Interviewer: The target is a NIPSNAP family protein from Bacillaceae: MIYELREYVASEDKVEALHKRFKDSTLPIFEKHHIVVKGFWTDHQNPGKLVYLCQFNSIEEQKAAWRSFGSDPEWIKIKQVSEANGSLVTSMTSTLLDPVDYTPQP

The starting nanobody, numbered sequentially along its chain, is: QVQLVETGGGLVQPGGSLKLSCAASGSIDDDYVVGWYRQAPGKQRELVATMFGRISIISEDSVKGRFTISRDNAKNTVYLQMNSLKPEDTAVYYCNAFELEKPFESYWGQGTQVTVSS

Structure prediction before any mutation:
């Protein structure tokens, strides 16, 4: 079991567009490609920074899932159309995380 | 990080042809989705064509059959062949690329002007 923390900084004037794309298109396509999201947040002091946590069975499955997602013609079309007037994201970071045994159980 | 530079724009008569080139500063291979956009005066930028691997998608019906996107991975270059040009094709043309593994990041060129007039 591996987790991935992704942090996106939205482009100027694109914060709402980024959130709308996630809600309307990106999340349904994540489900299609087995990208399991555990939560979404914005940075309290920088609301233009979107943070979300993914869960995968292994690093190999994490790589395969993102390749499967990125090569999906549905996603390719949505990304290219929504970013016709500039990228919605100016930077992204990804941190791979191993779980520890003291995480509170649900 | 990849930098993209478009060339090949210019003035052409109706019915003419142009081939746009987009040179990348780094390796762009079949793991990149590449595309061409255009922005006509007073209009929003629109997707013209995109390509991933051997699959090409022409987004605009008005250019279908006239425009072809291609790539030469050895030269890190993407092309847009434009045939049977019409005045309505007049626009600034932009190259775009993104990596499959980083589907939320993309790279843009500065654009090249295409003008179709008598």
């Amino acid at each position: 079991m591996i987790y991935e923390l992704r942090e996106y900084v939205a482009s100027e004037d694109k914060v709402e567009a980024l959130h709308k794309r996630f809600k309307d298109s990106t999340l349904p396509i994540f489900e299609k490609h087995h990208i399991v999201v555990k939560g979404f947040w914005t940075d309290h002091q920088n609301p233009g920074k979107l943070v979300y946590l993914c869960q995968f069975n292994s690093i190999e499955e994490q790589k395969a899932a993102w390749r499967s997602f990125g090569s999906d013609p549905e996603w390719i079309k949505i990304k290219q159309v929504s970013e016709a007037n500039g990228s919605l994201v100016t930077s992204m970071t990804s941190t791979l995380l191993d779980p520890v045994d003291y995480t509170p159980q649900p | 990080q990849v930098q993209l530079v478009e060339t090949g724009g210019g003035l052409v008569q109706p019915g003419g042809s142009l081939k746009l080139s987009c040179a990348a500063s780094g390796s762009i291979d079949d793991d990149y989705v590449v595309g061409w956009y255009r922005q006509a005066p007073g209009k929003q930028r629109e997707l013209v064509a995109t390509m991933f691997g051997r699959i090409s998608i022409i987004s605009e019906d008005s250019v279908k059959g006239r425009f072809t996107i291609s790539r030469d991975n050895a030269k890190n270059t993407v092309y847009l062949q434009m045939n049977s040009l019409k005045p309505e094709d007049t626009a600034v043309y932009y190259c775009n690329a993104f990596e499959l593994e980083k589907p939320f990041e993309s790279y843009w060129g500065q654009g090249t002007q295409v003008t179709v007039s008598s």

Designer: Every structure and every effect on binding described here comes from computation rather than measurement.

Interviewer: What does F98I do, in the binder's CDR3?

Designer: It is expected to hurt. Isoleucine replaces a flat aromatic ring with a smaller, branched side chain, but the model cannot place either version reliably on the target, so contacts offer no explanation. The starting design remains the incumbent.

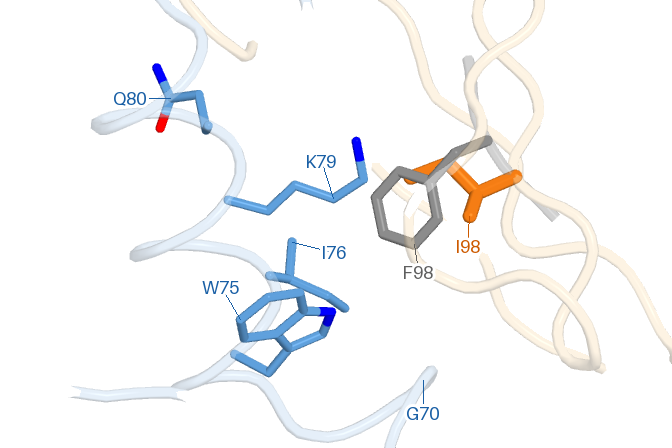
F98I near target Ile76, Lys79 and Gln80, with the old side chain gray, the new one orange and target residues blue. Throughout, dashed lines are the polar contacts of just the one model drawn; the description keeps to bonds found in a majority of the models.

Interviewer: How about D31Q, F52D and P103R, one swap in each CDR?

Designer: This mutant is a poorer predicted binder. CDR1 loses a negative charge, CDR2 trades a ring for an acid, and CDR3 exchanges rigid proline for flexible arginine. With the placement still uncertain, no single swap can be blamed.

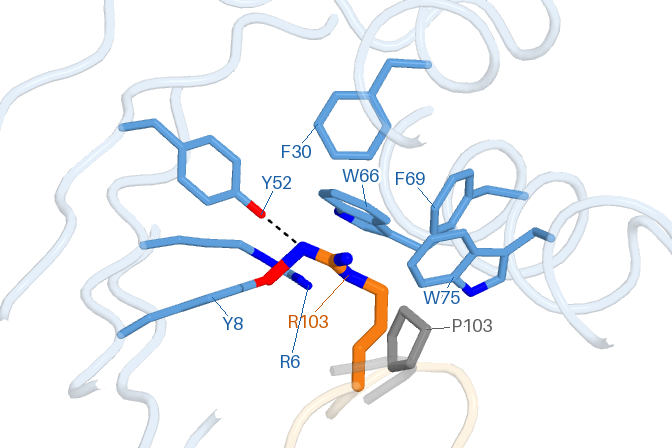
P103R with target Tyr8, Phe30, Phe69 and Trp75.

Interviewer: And V33L and G35D in CDR1, with F104Y in CDR3?

Designer: By the model, that combination is less likely to bind. It enlarges a hydrophobic side chain, puts a charge where there was only glycine and adds a hydroxyl to a ring. No dependable interface emerges to show which matters.

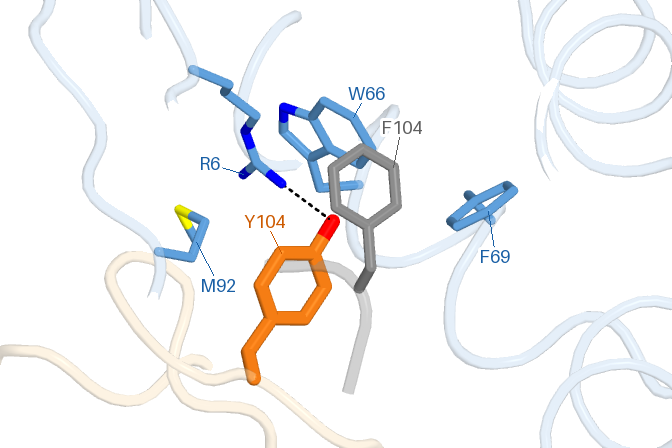
F104Y with target Trp66, Phe69 and Met92, the old binder overlaid on the new pose.

Interviewer: What happens with V33R, L100R and F104L?

Designer: Together they are expected to hurt. Two hydrophobic positions in the binder become positively charged, and CDR3 loses an aromatic ring. Arginine is costly to bury without a partner, though the pose is too uncertain to say that happens here.

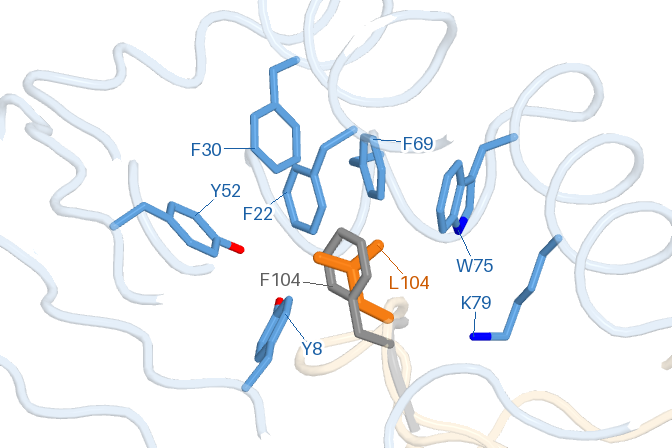
F104L with target Tyr8, Phe22, Phe30 and Trp75.

Interviewer: What about G35R, F98P and L100I?

Designer: The result is a poorer predicted binder. Arginine adds bulk in CDR1, while proline and isoleucine restrict the CDR3 backbone. Either could disturb the loops, but there are no trustworthy contacts to check that against.

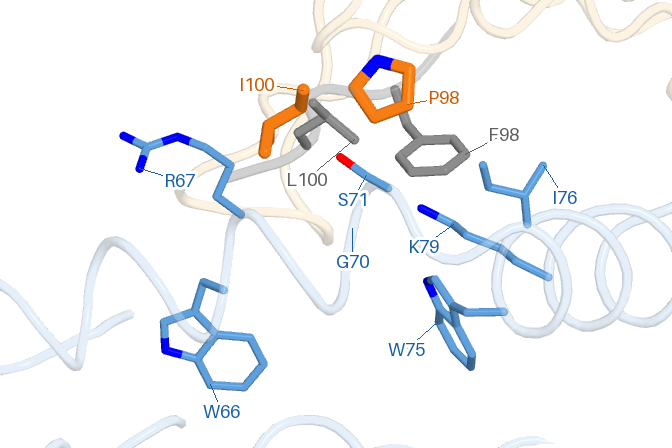
L100I and F98P with target Arg67, Gly70, Ile76 and Lys79.

Interviewer: Suppose the swaps are V33K, P103E and F104Y.

Designer: That mutant is less likely to bind, by the model. It adds a charge each to CDR1 and CDR3, along with the tyrosine hydroxyl, and its position on the target stays unresolved. The incumbent is still the starting design.

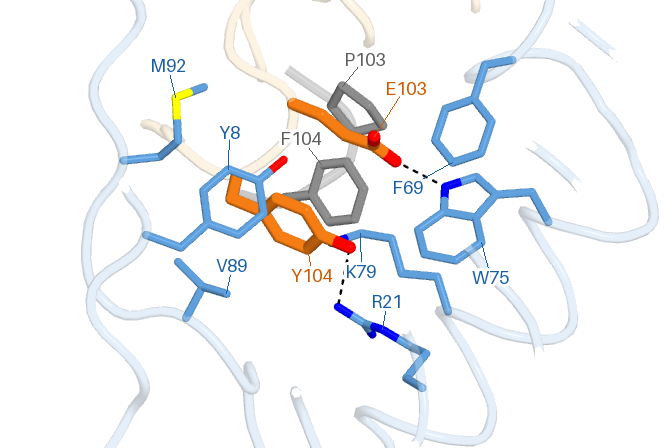
F104Y and P103E with target Tyr8, Arg21, Trp75 and Lys79.

Interviewer: What does F52M do in CDR2?

Designer: Predicted binding is about the same. Methionine keeps the position hydrophobic while making it more flexible, and neither version docks convincingly. The swap is not kept.

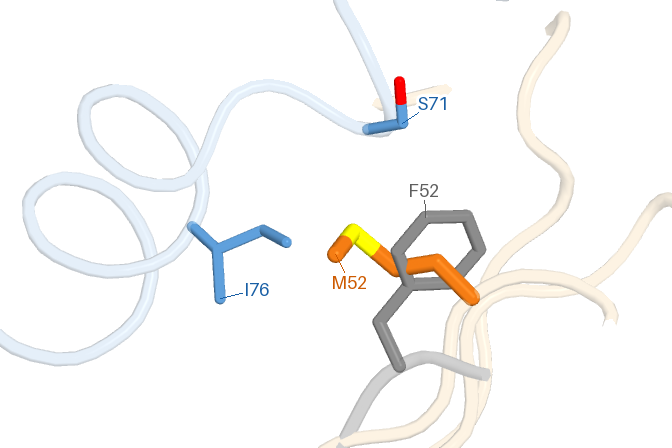
F52M with target Ser71 and Ile76.

Interviewer: And F104Y on its own?

Designer: It gives a far better predicted binder and becomes the incumbent. The nanobody now takes up a credible pose, with its Tyr104 resting against Met92 on a target strand. An aromatic ring suits methionine's sulfur-containing side chain, though that contact does not explain why the hydroxyl helps. Both earlier mutants containing this swap fared worse, so their other swaps apparently mask its benefit.

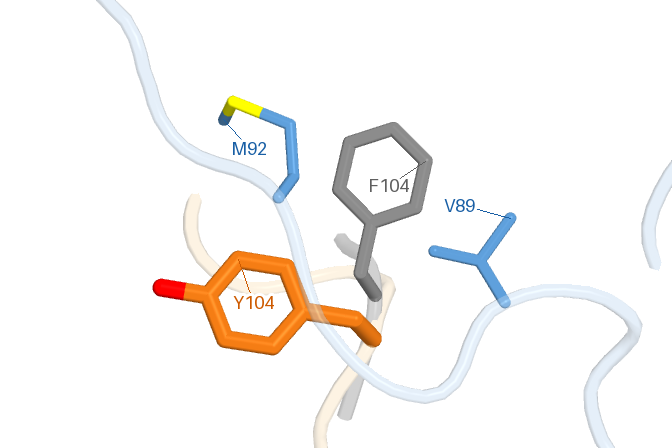
F104Y with target Val89 and Met92, the old binder overlaid on the new pose.

Interviewer: With Tyr104 in the binder, what does L100V do?

Designer: It leaves predicted binding essentially unchanged. The binder's Leu100 lies against Arg67, Gly70 and Ser71 in a helical part of the target. The shorter valine keeps the first two and loses Ser71, suggesting that the extra reach matters little. The incumbent stays.

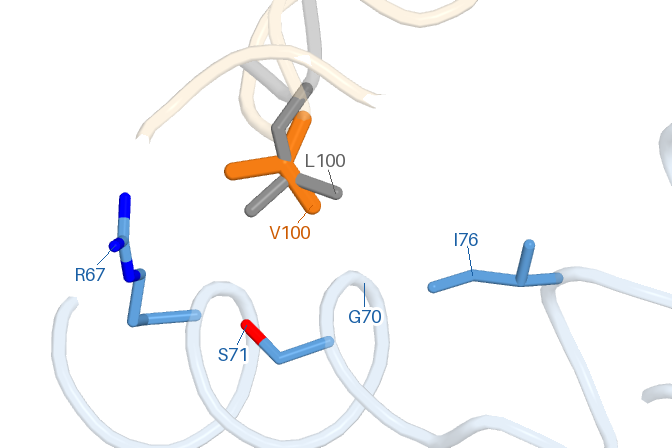
L100V with target Arg67, Gly70 and Ser71.

Interviewer: How does V33I fare?

Designer: It is expected neither to help nor to hurt. Valine and isoleucine at this CDR1 position both meet the target's Ile76. Either seems an adequate hydrophobic partner, so the binder keeps Val33.

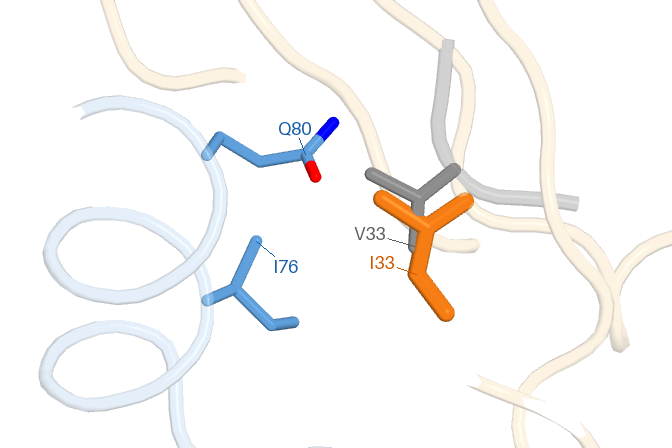
V33I with target Ile76 and Gln80.

Interviewer: What comes of D31Y, S59M and L100M?

Designer: By the model, this mutant is much less likely to bind. In the incumbent, Asp31 grazes the target's Arg67, Ser59 in CDR2 brushes target Lys77 and Val81, and Leu100 sits against target Arg67, Gly70 and Ser71. After the swaps, the model no longer settles on a pose. Removing an acid near arginine may contribute, but the three effects cannot be separated.

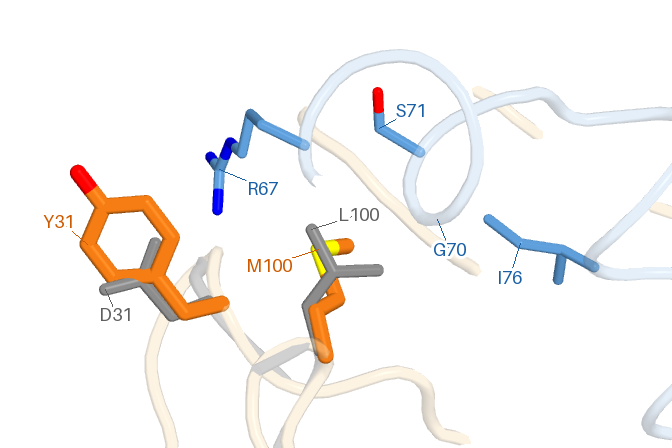
L100M and D31Y with target Arg67, Gly70 and Ser71, the mutant overlaid on the earlier pose.

Interviewer: And F52L, L100V and Y104F together?

Designer: They make a better predicted binder, and all three pass into the new incumbent. The binder's Leu52 meets target Ser71 and Ile76, as its phenylalanine did, and Val100 touches target Gly70 and Ser71 but not Arg67. The striking change is at binder position 104. Tyrosine lay against target Met92, whereas phenylalanine nestles among target Tyr8, Phe22, Thr26, Phe30, Phe69 and Trp75. That largely aromatic pocket plausibly suits a ring with no hydroxyl to bury.

Elsewhere, the binder's Pro103 gains target Phe69 and Gly70, and its Ile58 reaches target Lys77. Its Tyr37 loses a hydrogen bond to target Gln80, and its Leu47 and Ile55 part from target Val81 and Pro73, respectively. The starting design also had Phe104, and L100V alone was neutral, so the credit belongs to the combination.

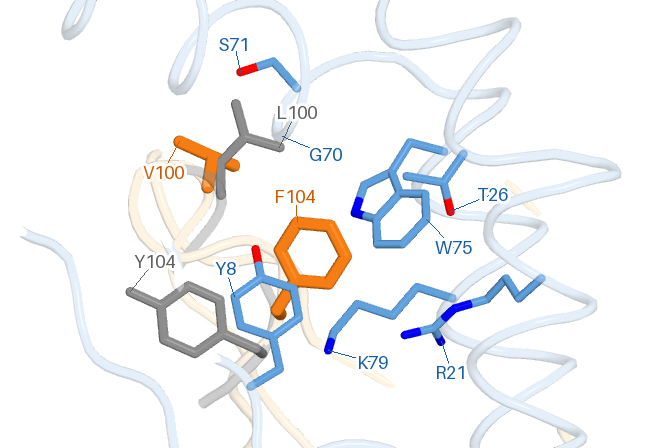
Y104F and L100V with target Tyr8, Thr26, Gly70 and Trp75, the old binder overlaid on the new pose.

Interviewer: What about R54E, a charge reversal in CDR2?

Designer: It is expected to hurt badly. Neither residue makes a lasting contact with the target, so direct contacts do not explain the loss. The binder's Tyr37 regains its hydrogen bond to target Gln80, but its Ile58 leaves target Lys77 and its Pro103 loses a backbone hydrogen bond to target Trp75. The effect may be indirect, through loop shape or overall charge. Arg54 stays in the binder.

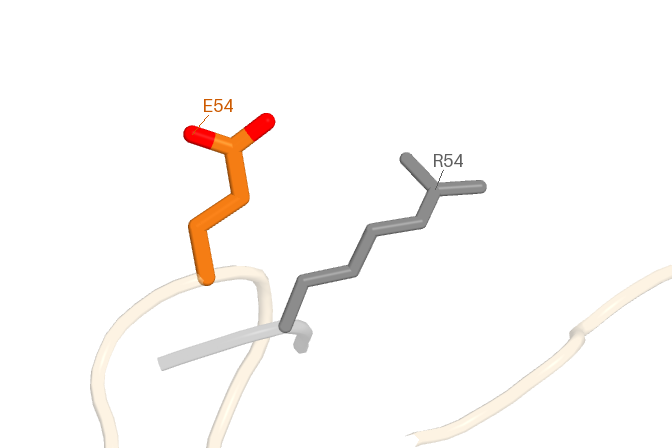
R54E, with no target residue close enough to be drawn.

Interviewer: How do D31Q, F98H and S106W fare?

Designer: The mutant is a far poorer predicted binder. The incumbent's Asp31 forms a salt bridge with target Arg67, which neutral glutamine only skims. Its Phe98 lies along target Lys79 and Gln80, whereas histidine hydrogen-bonds to the backbone of target Gly70. Its Ser106, in CDR3, hydrogen-bonds to target Lys79 and Glu83, while tryptophan just leans on target Ile76, Lys79 and Gln80.

The binder's Gln44 and Arg45 gain contacts, but its Val33 and Tyr37 lose some. Giving up well-matched polar pairs probably costs more than the added bulk returns, though no swap is isolated. None is kept.

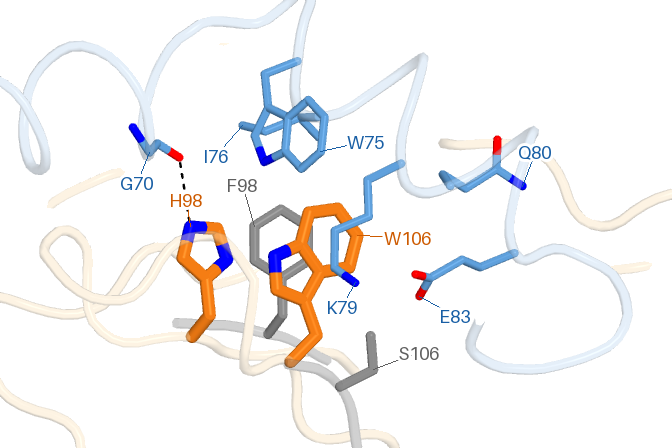
S106W and F98H with target Gly70, Lys79, Gln80 and Glu83.

Interviewer: What does T50K do in CDR2?

Designer: It makes binding much less likely, by the model. The binder's Thr50 fits against target Gln80 and hydrogen-bonds to it. Lysine touches target Ile76 and Gln80 but loses that bond. The binder's Leu52 and Ile57 also come off target Ile76, and its Tyr37 loses a hydrogen bond to the target's Gln80 backbone. Although binder Phe104 gains target Trp66, a long, charged side chain seems to crowd a spot suited to a small, polar one. The incumbent stands.

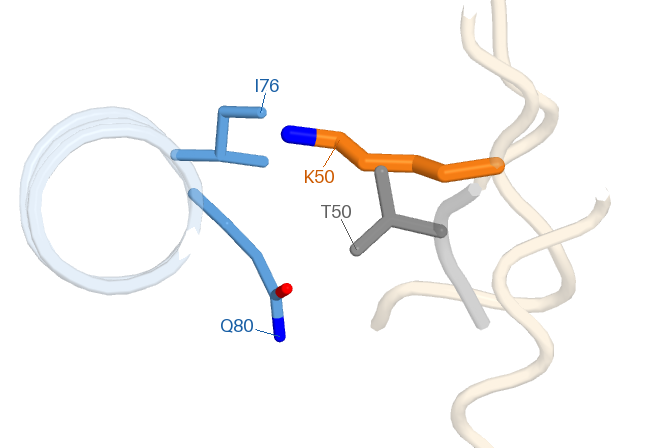
T50K with target Ile76 and Gln80.

Interviewer: And S56V, in the same loop?

Designer: That swap is expected to help, and the mutant becomes the incumbent. Neither serine nor valine stays in touch with the target, so contacts do not account for the gain. Branched valine might steady CDR2, but that is only an inference.

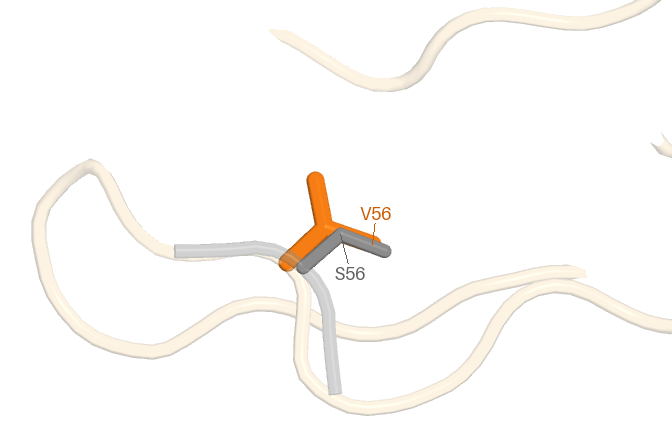
S56V, with no target residue near enough to be drawn.

Interviewer: What happens with F98P alone?

Designer: It yields a much poorer predicted binder. The binder's Phe98 covers target Lys79 and Gln80, whereas proline only grazes Lys79. The binder's Tyr37 picks up a hydrogen bond to target Gln80, evidently without compensating. The ring probably provides a broad surface for those long side chains, and proline may also distort CDR3. Isoleucine's poorer showing in the starting design fits a preference for the ring, which stays.

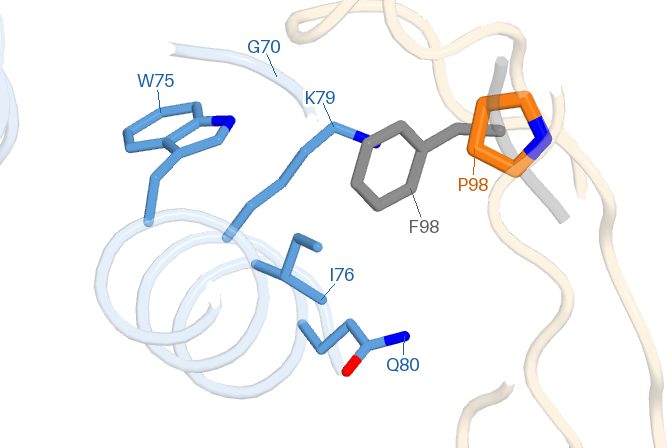
F98P with target Ile76, Lys79 and Gln80.

Interviewer: And I58D in CDR2, with P103N and E105Q in CDR3?

Designer: These are expected to hurt greatly. The binder's Ile58 lies against target Lys77, but aspartate meets target Pro73 instead. Its Pro103 fits against target Phe69, Gly70 and Trp75, with backbone hydrogen bonds to Trp75 and Lys79. Its Glu105 also bonds to target Lys79 through the backbone and touches target Met92. Neither CDR3 replacement holds any steady contact.

The pose shifts, bringing binder Leu47 to target Lys77 and binder Asn96 and Ser106 to target Gln80, while binder Val33 and Tyr37 lose contacts. Losing the CDR3 anchorage is a plausible cause, although the swaps cannot be judged individually.

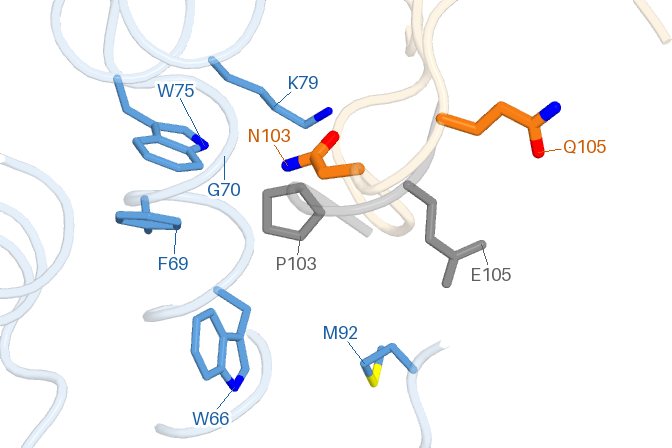
P103N and E105Q with target Phe69, Trp75, Lys79 and Met92.

Interviewer: Which design comes out best overall?

Designer: The incumbent carrying F52L, S56V and L100V, with position 104 back at phenylalanine. It is a far better predicted binder than the start, with a confidently modelled interface: QVQLVETGGGLVQPGGSLKLSCAASGSIDDDYVVGWYRQAPGKQRELVATMLGRIVIISEDSVKGRFTISRDNAKNTVYLQMNSLKPEDTAVYYCNAFEVEKPFESYWGQGTQVTVSS

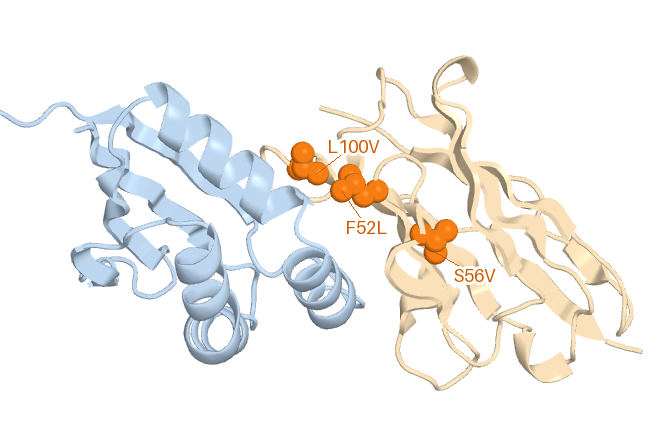
The final complex, with the target pale blue, the binder pale orange and side chains that differ from the start as orange spheres.

Interviewer: What does this target want from a binder?

Designer: The predictions favor a CDR3 that puts Phe104 into the target's aromatic pocket, flanked by Pro103 and Glu105, whose backbones hydrogen-bond to target Lys79. They also favor a ring at binder position 98, over target Lys79 and Gln80. Medium-sized hydrophobic residues suit the helical surface, with binder Val33, Leu52, Ile57, Ile58 and Val100 covering the target from Gly70 to Gln80.

Polar partners complete the modelled fit. The binder's Thr50, Asn96 and framework Tyr37 hydrogen-bond around target Gln80, its Ser106 bonds to target Lys79 and Glu83, and its Asp31 and Glu101 pair with target Arg67. Binder framework residues Arg45 and Trp108 meet the target's loop at Ala84.

In the binder, the predictions argue against lysine at 50, glutamate at 54 and proline at 98, and, less specifically, against combinations that strip away the polar pairs or the CDR3 anchorage. They favor keeping Arg54 and Val56 too, even though neither holds a steady contact with the target.